# Fitting an antibody to an IS110-like transposase domain

A glutamine sits on a loop of our target, just ahead of a strand, with an amide that can both donate and accept hydrogen bonds. The surface around it mixes loops and helices, charged side chains and greasy ones. The protein is a transposase IS110-like N-terminal domain-containing protein from Enterobacteriaceae, and the binder is an antibody Fv, a pair of heavy-chain and light-chain variable domains.

Target sequence: MSVSNQRCAGIDVSKSTLDIAISNIAQSFTVPNEDGGFIQILKELKRNETQLILMEASGGLESGVAGYLQSEGFNVVVINPRQARDFARAMGYLDKTDQI

Starting design: VH: QVQLQQSDAELVKPGASVKISCKASGYNFTLDQMHWAKQKPEQGLEWIGYILPLNDETKYNEKFKGKATLTADKSSSTAYMQLNSLTSEDSAVYFCKRAPIDHWGQGTTLTVSS VL: DIQMTQSPASLSVSVGETVTITCRASENIKYHLAWYQQKQGKSPQLLVYAASVLADGVPSRFSGSGSGTQYSLKINSLQSEDFGSYYCQHLYTLPLTFGGGTRLEIK

Modelled complex:
């Protein structure tokens, strides 16, 4: 497929869990915030050819998954909550290719 | 379909420079790292470095600093590796490789011969 | 730099046998390990990433395992198309070093 339909993912970070949504994929999923969960995320990101990963800074709770994915070569952007909401709206427009 | 198409084999003299290209298609070239590796006959693979075309961030194996220079042209979706001050030790097959989603170029054979 | 010691350097085996190739890292690499297969004259191809996850299209007779500094690639019921060279690579910290490789020859 053309590069104009890029796959991006958002990760919602909690102390015990990570919630992942990948653009153009209806089902989201949840994993433990630990090494086993990081490997599950990696598998799904690669399966879906995801290129850009977005997560909110969360008092350091995000550093494990962010570091893990960065080591595997993913483009990981860690942003504050305001930027996350603005980016999510932009991703919504990218997902709605005919509305704009 | 993702493809990484590398430039043709090169035969060059010692002391020269060469620039190997890797043209990417089928994904957003700017968002993924492009890695380079060296493989000599009877020897294994050596990691050279990568470039992230989005911001031209480069990282190099210390062994190749000064030898290799990585660049990217976003408009043509092409990554380049320049090798300077060539010696026979630089004769090898050089691969480009997308990361983190693994795709390899077909390899470019460099022969440095007097 | 993290050194990757891969063994054996070469192995001659028969179709149907089970083969294990190992990589030892000089430091804990926390599952950031990939295995590649390279057939003569071709580019390497990914077999396993994250130490244990099979890449798409890789036959289930291949499996990866390990943790910390010790990792293995196992090939059950070896097939004739499995001959070639195998490499591990860690992806933990720069530089992303490869193991020395294993040449697998069919007896």
């Amino acid at each position: 497929m053309s590069v104009s339909n890029q796959r991006c993912a958002g990760i919602d970070v909690s102390k015990s869990t990570l919630d992942i949504a990948i653009s153009n994929i209806a089902q989201s999923f949840t994993v433990p915030n630990e090494d086993g969960g990081f490997i599950q995320i990696l598998k799904e990101l690669k399966r879906n050819e995801t290129q850009l990963i977005l997560m909110e800074a969360s008092g350091g709770l995000e550093s494990g998954v962010a570091g893990y994915l960065q080591s595997e070569g993913f483009n990981v952007v860690v942003i504050n909550p305001r930027q996350a909401r603005d980016f999510a709206r932009a991703m919504g427009y990218l997902d709605k290719t005919d509305q704009i | 379909q993702v493809q990484l198409q590398q430039s043709d084999a090169e035969l060059v003299k010692p002391g020269a420079s060469v620039k190997i290209s890797c043209k990417a298609s089928g994904y957003n070239f700017t968002l993924d790292q492009m890695h380079w590796a060296k493989q000599k006959p009877e020897q294994g693979l050596e990691w050279i470095g990568y470039i992230l075309p989005l911001n031209d961030e480069t990282k190099y194996n210390e062994k190749f600093k000064g030898k290799a220079t990585l660049t990217a042209d976003k408009s043509s979706s092409t990554a380049y590796m320049q090798l300077n001050s060539l010696t026979s030790e630089d004769s090898a097959v050089y691969f480009c490789k997308r990361a983190p989603i693994d795709h390899w170029g077909q390899g470019t054979t460099l022969t440095v011969s007097s | 730099d993290i050194q990757m010691t891969q063994s054996p350097a070469s192995l001659s085996v028969s179709v149907g046998e089970t083969v294990t190739i190992t990589c030892r890292a000089s430091e804990n690499i926390k599952y950031h390990l990939a295995w590649y297969q390279q057939k003569q004259g071709k580019s390497p191809q990914l077999l396993v990433y994250a130490a244990s996850v099979l890449a798409d299209g890789v036959p289930s007779r291949f499996s990866g395992s390990g943790s910390g500094t010790q990792y293995s690639l196992k090939i059950n019921s070896l097939q004739s198309e499995d001959f070639g060279s195998y490499y591990c690579q860690h992806l933990y910290t720069l530089p992303l070093t490869f193991g020395g490789g294993t040449r697998l020859e069919i007896k």

The structures here are predictions, and every effect described comes from a computed assessment of the interface rather than a measurement. Residues are numbered sequentially along each chain, not by an antibody scheme.

At the start, the heavy-chain loop CDR-H1 meets that glutamine, Gln51, while CDR-H3 reaches target Lys46, Glu49, Gly73 and Phe74. The light chain lies against the target's helices. Each variant is built on the running best and compared with it.

## 1. Heavy-chain Tyr27Phe and light-chain Tyr31Gly

Swapping in heavy-chain Tyr27Phe and light-chain Tyr31Gly leaves predicted affinity about the same. In CDR-H1, phenylalanine grazes target Gln51 just as tyrosine does. In CDR-L1, glycine gives up the packing against target Ile39, and light-chain Ala50 and Tyr49 lose touch with target Ile39 and Lys43, respectively. Those contacts appear dispensable here. The starting design remains the running best.

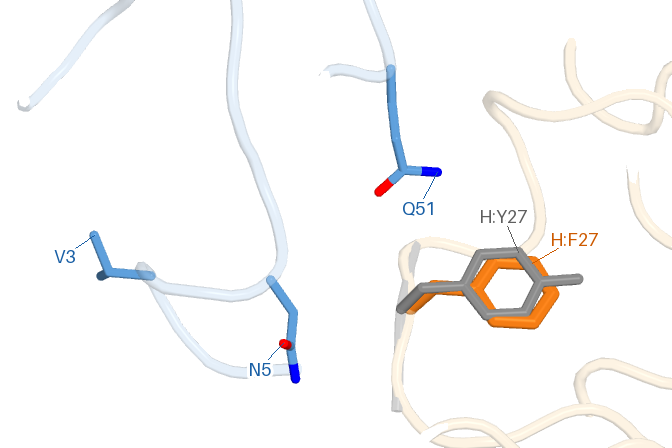
Heavy-chain Tyr27Phe, with the old side chain in gray, the new one in orange, and target Val3, Asn5 and Gln51 in blue. Only one of the repeated predictions is pictured each time, with dashes for its possible hydrogen bonds; only those that persist from model to model count as bonds in the text.

## 2. Heavy-chain Tyr27Val and Arg98Lys

With heavy-chain Tyr27Val and Arg98Lys, predicted affinity falls. Valine still brushes target Gln51. In CDR-H3, arginine's faint contact with target Glu49 and Gln51 disappears with the shorter lysine, although heavy-chain Ile101 gains packing against target Lys46. Losing either the aromatic ring or arginine's reach could be responsible, and this pair cannot separate them.

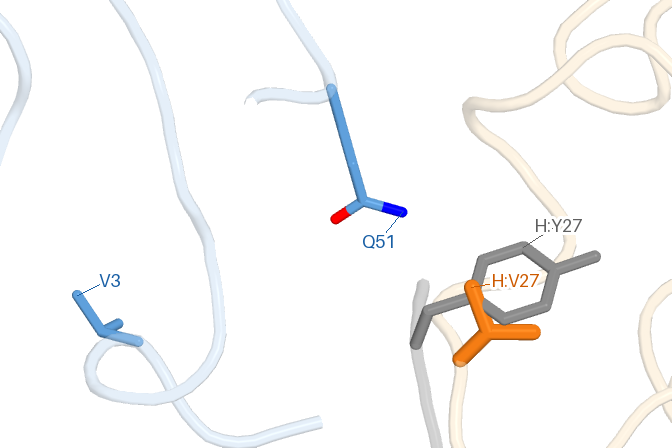
Heavy-chain Tyr27Val beside target Val3 and Gln51.

## 3. Heavy-chain Tyr27Trp and Leu54Ile

Heavy-chain Tyr27Trp with Leu54Ile makes little difference to predicted binding. Tryptophan, despite its size, only skims target Gln51. In CDR-H2, isoleucine drops leucine's marginal contact with target Asn75. Little changes at the interface, and neither swap is kept.

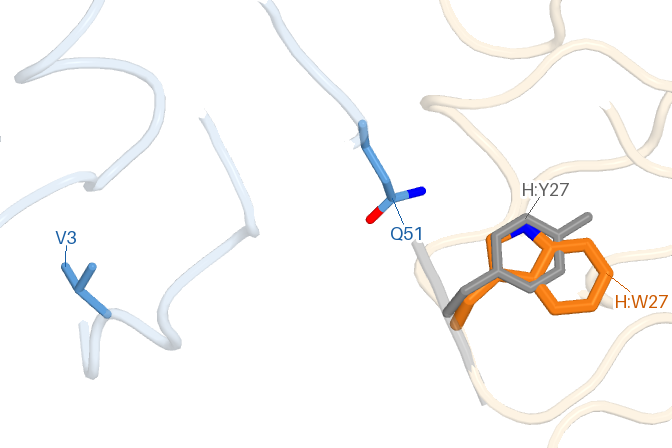
Heavy-chain Tyr27Trp with target Val3 and Gln51.

## 4. Heavy-chain Asn28Val

After heavy-chain Asn28Val, predicted affinity holds steady. The CDR-H1 asparagine packs against target Gln6 and hydrogen-bonds to it. Valine does neither, and light-chain Ala50 also leaves target Ile39. The backbone hydrogen bond from position 28 to target Gln51 survives, which suggests that the main chain matters more here than the side-chain amide. The running best is unchanged.

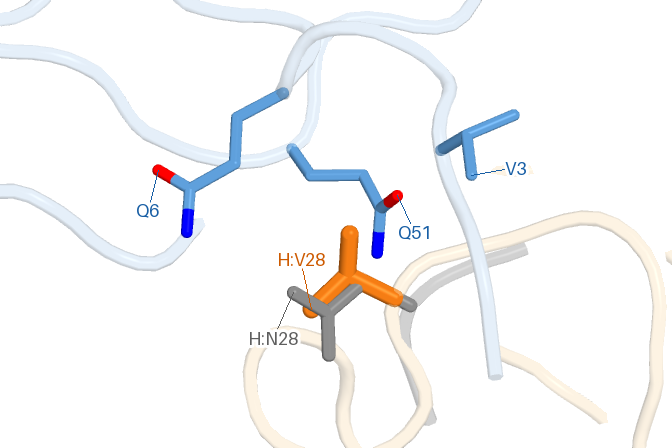
Heavy-chain Asn28Val among target Val3, Gln6 and Gln51.

## 5. Heavy-chain Gly26Ser

The heavy-chain swap Gly26Ser is predicted to be roughly neutral. Glycine lies at the edge of the interface, just within reach of target Val3, and serine makes no lasting contact. This part of CDR-H1 seems to have room for a small side chain but no use for it, and glycine stays.

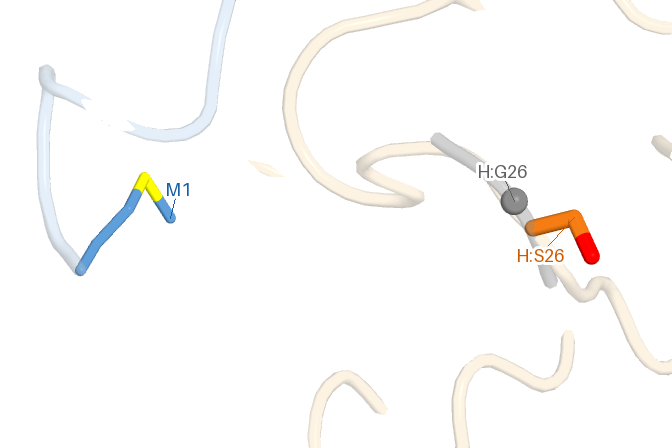
Heavy-chain Gly26Ser shown with target Met1.

## 6. Heavy-chain Leu54Tyr and light-chain Ala50Arg

Combining heavy-chain Leu54Tyr with light-chain Ala50Arg brings a large predicted loss. The complex can no longer be modelled with confidence, so the new contacts are unknown. Beforehand, the leucine hardly reaches target Asn75, while the CDR-L2 alanine rests against target Ile39. A long, charged arginine may fit poorly beside that hydrophobic residue, but the bulkier tyrosine could also be at fault.

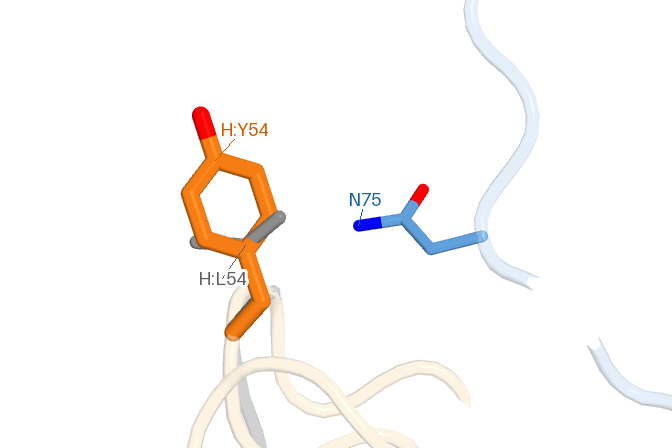
Heavy-chain Leu54Tyr near target Asn75, with the variant laid onto the earlier design's pose.

## 7. Light-chain Tyr49Gly

Light-chain Tyr49Gly is predicted to impair binding. This tyrosine belongs to the framework, yet it lies across Leu42, Lys43 and Lys46 on a target helix. An aromatic ring suits both leucine and the hydrocarbon stems of lysines, and glycine keeps none of that packing.

Light-chain Ala50 also loses target Ile39, and light-chain Tyr92 loses its backbone hydrogen bond to target Ser71. The ring may therefore help seat the whole light chain.

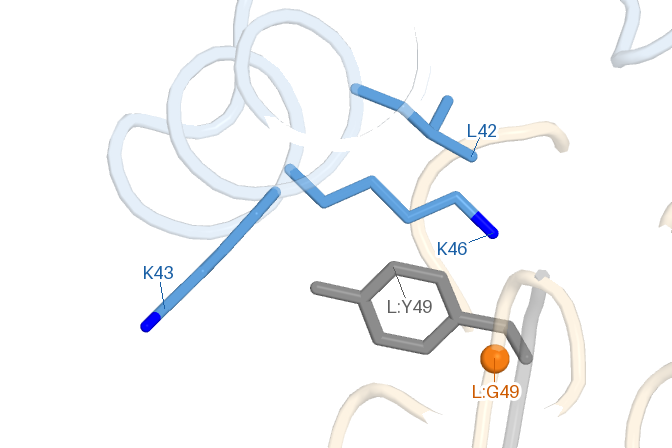
Light-chain Tyr49Gly facing target Leu42, Lys43 and Lys46.

## 8. Heavy-chain Tyr27Ser and Asp32Tyr

When heavy-chain Tyr27Ser and Asp32Tyr are made together, predicted affinity decreases. Aspartate hydrogen-bonds to target Gln51. The new tyrosine still packs there but bonds to the backbone of target Glu49 instead, and heavy-chain Asn28 loses its own backbone bond to Gln51. Light-chain Ala50 parts from target Ile39.

New packing, of the serine against target Val3 and heavy-chain Ile101 against target Lys46 and Phe74, does not compensate. Disturbed bonding around Gln51 is a plausible cause, as is the missing ring at position 27.

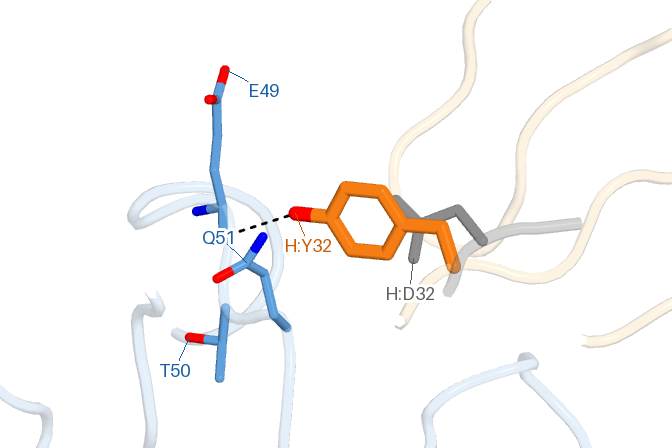
Heavy-chain Asp32Tyr alongside target Glu49, Thr50 and Gln51.

## 9. Heavy-chain Tyr27Gln

On its own, heavy-chain Tyr27Gln gives a predicted loss. Only a glancing contact with target Gln51 disappears, which hardly explains the result. The series at this position is more telling: variants with phenylalanine or tryptophan hold level, while those with valine, serine or glutamine fall back. Only glutamine is tested alone, but the pattern suggests that an aromatic ring supports the shape of CDR-H1.

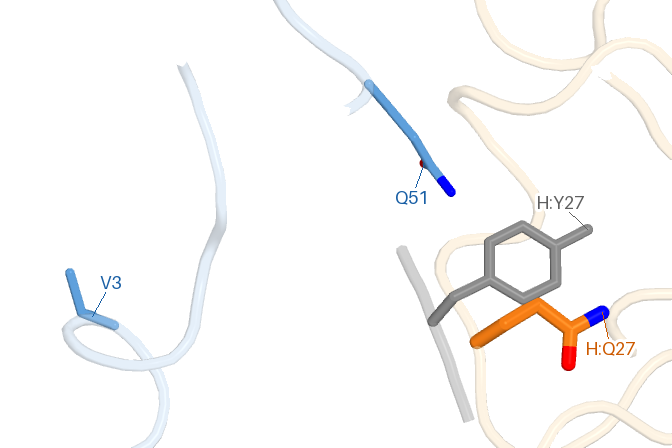
Heavy-chain Tyr27Gln next to target Val3 and Gln51.

## 10. Heavy-chain Thr30Val and Ile101Gln

Heavy-chain Thr30Val with Ile101Gln is predicted to improve binding. Neither residue at position 30 makes steady contact with the target. In CDR-H3, glutamine packs against target Glu49 as isoleucine does, and its polar amide may be a better neighbor for a carboxylate.

Meanwhile, heavy-chain Leu31 gains a backbone hydrogen bond to target Asn75, perhaps because the adjacent valine adjusts CDR-H1, and light-chain Ala50 loses target Ile39. Either swap could account for the gain, and both enter the running best.

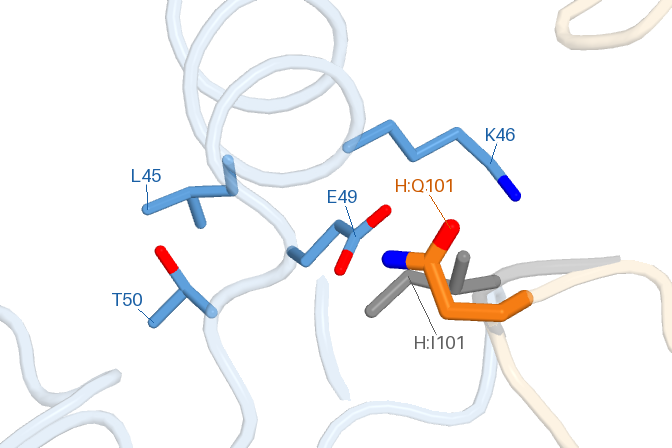
Heavy-chain Ile101Gln with target Leu45, Lys46, Glu49 and Thr50.

## 11. Heavy-chain Asp32Gly and light-chain Lys30Gly

With heavy-chain Asp32Gly and light-chain Lys30Gly, predicted affinity falls sharply. Aspartate's hydrogen bond and packing with target Gln51 dwindle to a faint touch, and heavy-chain Leu31 loses its bond to target Asn75. Heavy-chain Arg98 gains a salt bridge to target Glu49, and heavy-chain Gln101 a bond to the backbone of target Thr50, without rescuing the design.

Light-chain position 30 has no stable contact before or after. That makes the lost aspartate the likelier cause, though either glycine could loosen its loop.

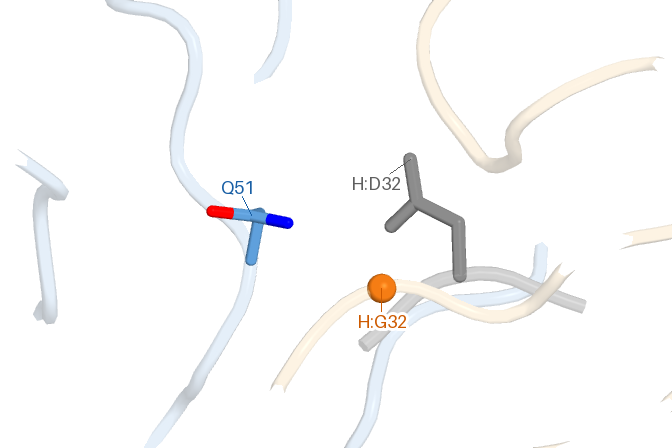
Heavy-chain Asp32Gly opposite target Gln51.

## 12. Heavy-chain Pro100Val and light-chain Tyr49Glu

Pairing heavy-chain Pro100Val with light-chain Tyr49Glu is predicted to impair binding severely. No reliable arrangement of the complex emerges. In the running best, the CDR-H3 proline nestles against target Gly73 and Phe74 while its backbone hydrogen-bonds to target Lys46, and the tyrosine covers target Leu42 and Lys46.

Valine lacks proline's backbone constraint, and glutamate, although opposite in charge to lysine, lacks tyrosine's broad packing face. Either change might unseat the antibody.

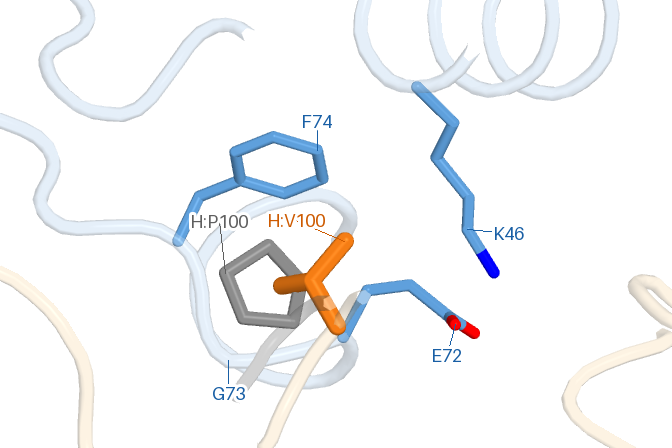
Heavy-chain Pro100Val among target Lys46, Glu72, Gly73 and Phe74.

## 13. Light-chain Val53Ile

Light-chain Val53Ile yields a predicted gain. Both side chains pack against target Lys43 from CDR-L2, and isoleucine's extra carbon may fit the lysine's stem more snugly. Farther away, heavy-chain Ala99 now meets target Gly73 and light-chain Tyr92 meets target Tyr68, hinting that the interface settles more broadly. This single swap joins the running best.

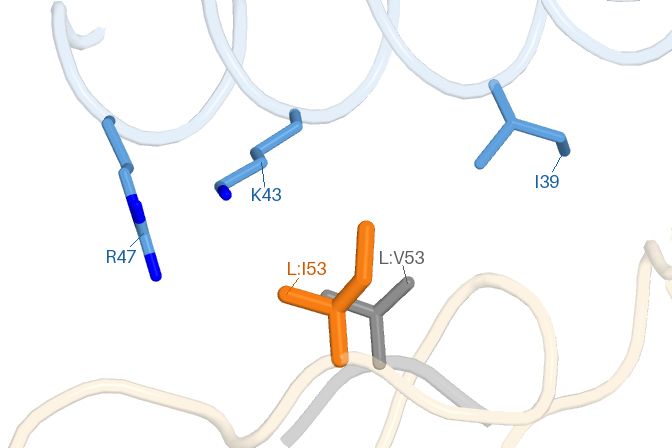
Light-chain Val53Ile beside target Ile39, Lys43 and Arg47.

## 14. Heavy-chain Gln33Glu and Pro100Ala

Heavy-chain Gln33Glu and Pro100Ala together produce a large predicted loss. The modelled placement is too uncertain to give new contacts. In the running best, the CDR-H1 glutamine packs against target Gly73 and hydrogen-bonds to the backbone of target Gln70 and Phe74. Charged glutamate has a similar shape but cannot donate such bonds.

Alanine, for its part, removes the proline ring that rests on Gly73 and Phe74. Both variants lacking this proline fare badly, though each carries a second swap.

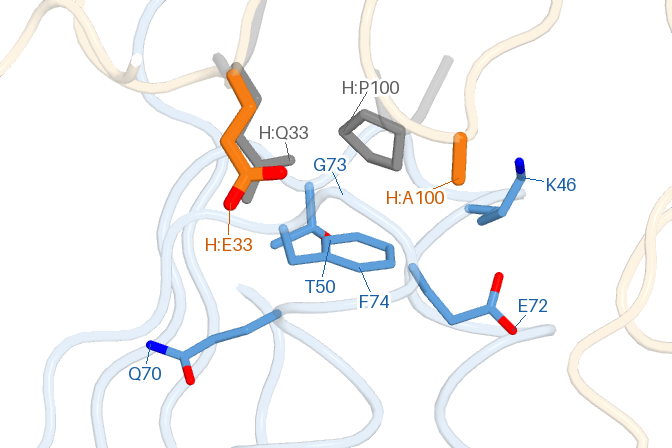
Heavy-chain Gln33Glu and Pro100Ala, laid onto the earlier design's pose, with target Lys46, Thr50, Gln70, Glu72, Gly73 and Phe74.

## 15. Heavy-chain Asn28Val and Gln33Tyr

With heavy-chain Asn28Val and Gln33Tyr, predicted affinity rises. The antibody shifts on the target. Valine keeps the backbone bond to target Gln51 and adds packing against target Val3 and Ser4, while tyrosine trades glutamine's contacts for packing against target Phe74 and Asn75. Heavy-chain Tyr27 and Leu31 settle against target Gln51 and Leu52, respectively.

The shift has costs. Heavy-chain Ala99 leaves target Gly73, light-chain Lys30 and Tyr31 leave target Asp35 and Ile39, and heavy-chain Arg98 approaches the like charge of target Arg7.

Added packing appears to outweigh these. Asn28Val alone is neutral in variant 4, which points toward the tyrosine, but the background differs and the two may cooperate. Both are carried forward.

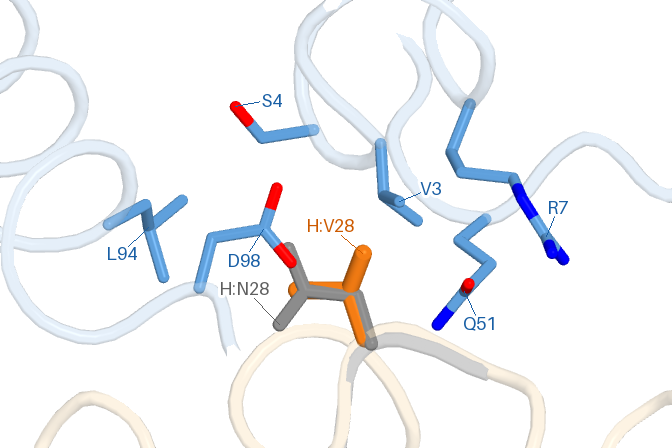
Heavy-chain Asn28Val, with the old binder laid onto the new pose, and target Val3, Ser4, Arg7, Gln51, Leu94 and Asp98.

## 16. Light-chain Leu91Ser

Light-chain Leu91Ser leaves predicted binding essentially unchanged. In the running best, this CDR-L3 leucine only brushes target Ser71 and Glu72. Serine hydrogen-bonds to the backbone of Ser71, and heavy-chain Val30 picks up packing against target Tyr93. The new bond may do little more than replace one to water. The swap is not kept.

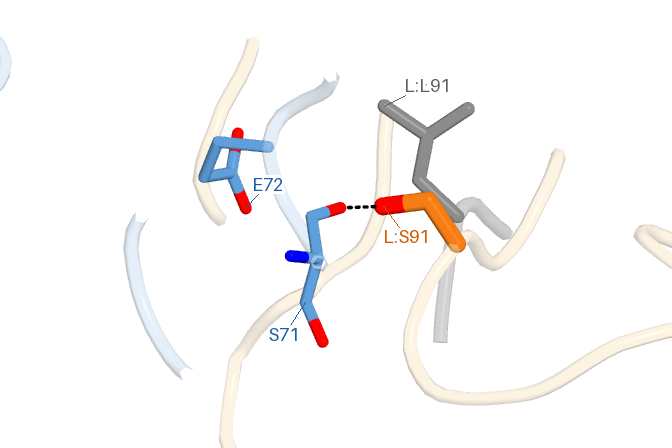
Light-chain Leu91Ser near target Ser71 and Glu72.

## What this target wants

The best design overall is variant 15, which carries heavy-chain Asn28Val, Thr30Val, Gln33Tyr and Ile101Gln, plus light-chain Val53Ile. It shows a large predicted gain over the start, and its interface is modelled with confidence.

Final design: VH: QVQLQQSDAELVKPGASVKISCKASGYVFVLDYMHWAKQKPEQGLEWIGYILPLNDETKYNEKFKGKATLTADKSSSTAYMQLNSLTSEDSAVYFCKRAPQDHWGQGTTLTVSS VL: DIQMTQSPASLSVSVGETVTITCRASENIKYHLAWYQQKQGKSPQLLVYAASILADGVPSRFSGSGSGTQYSLKINSLQSEDFGSYYCQHLYTLPLTFGGGTRLEIK

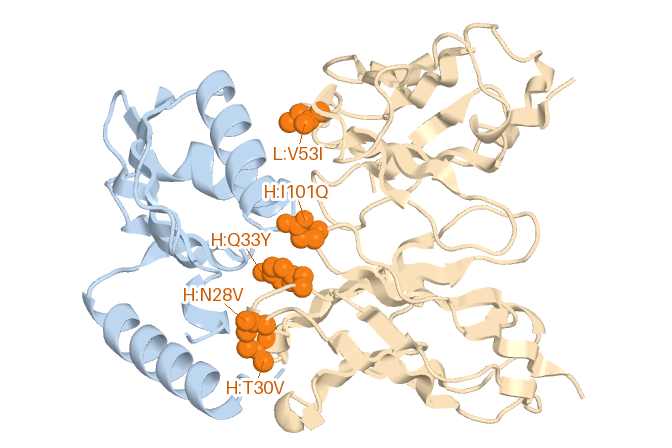
The final complex, with the target in pale blue, the binder in pale orange and the side chains that differ from the start as orange spheres.

Around target Gln51, the predictions favor a hydrogen-bonding aspartate at heavy-chain 32, a backbone bond from heavy-chain 28 and an aromatic ring at heavy-chain 27. They also favor valine at 28 paired with tyrosine at 33, which extend the packing to target Val3, Ser4, Phe74 and Asn75. Heavy-chain Leu31, never swapped, links target Gln51, Leu52 and Asn75.

In CDR-H3, the favored design keeps proline at 100 against target Gly73 and Phe74. It has a polar glutamine at 101, introduced together with heavy-chain Val30, that ends up bonding to the backbone of target Lys46.

Along the helices, the predictions prefer generous packing: light-chain Tyr49 over target Leu42 and Lys46, and light-chain Ile53 against target Lys43. Light-chain His32 and Tyr92 hydrogen-bond to target Glu72 and Ser71, though no variant tests them.

The clearest swaps to avoid are those that strip the ring from heavy-chain 27 or light-chain 49. On the weaker evidence of paired swaps, the predictions also disfavor replacing heavy-chain Asp32 or Pro100, and placing a charge at heavy-chain 33 or light-chain 49 or 50.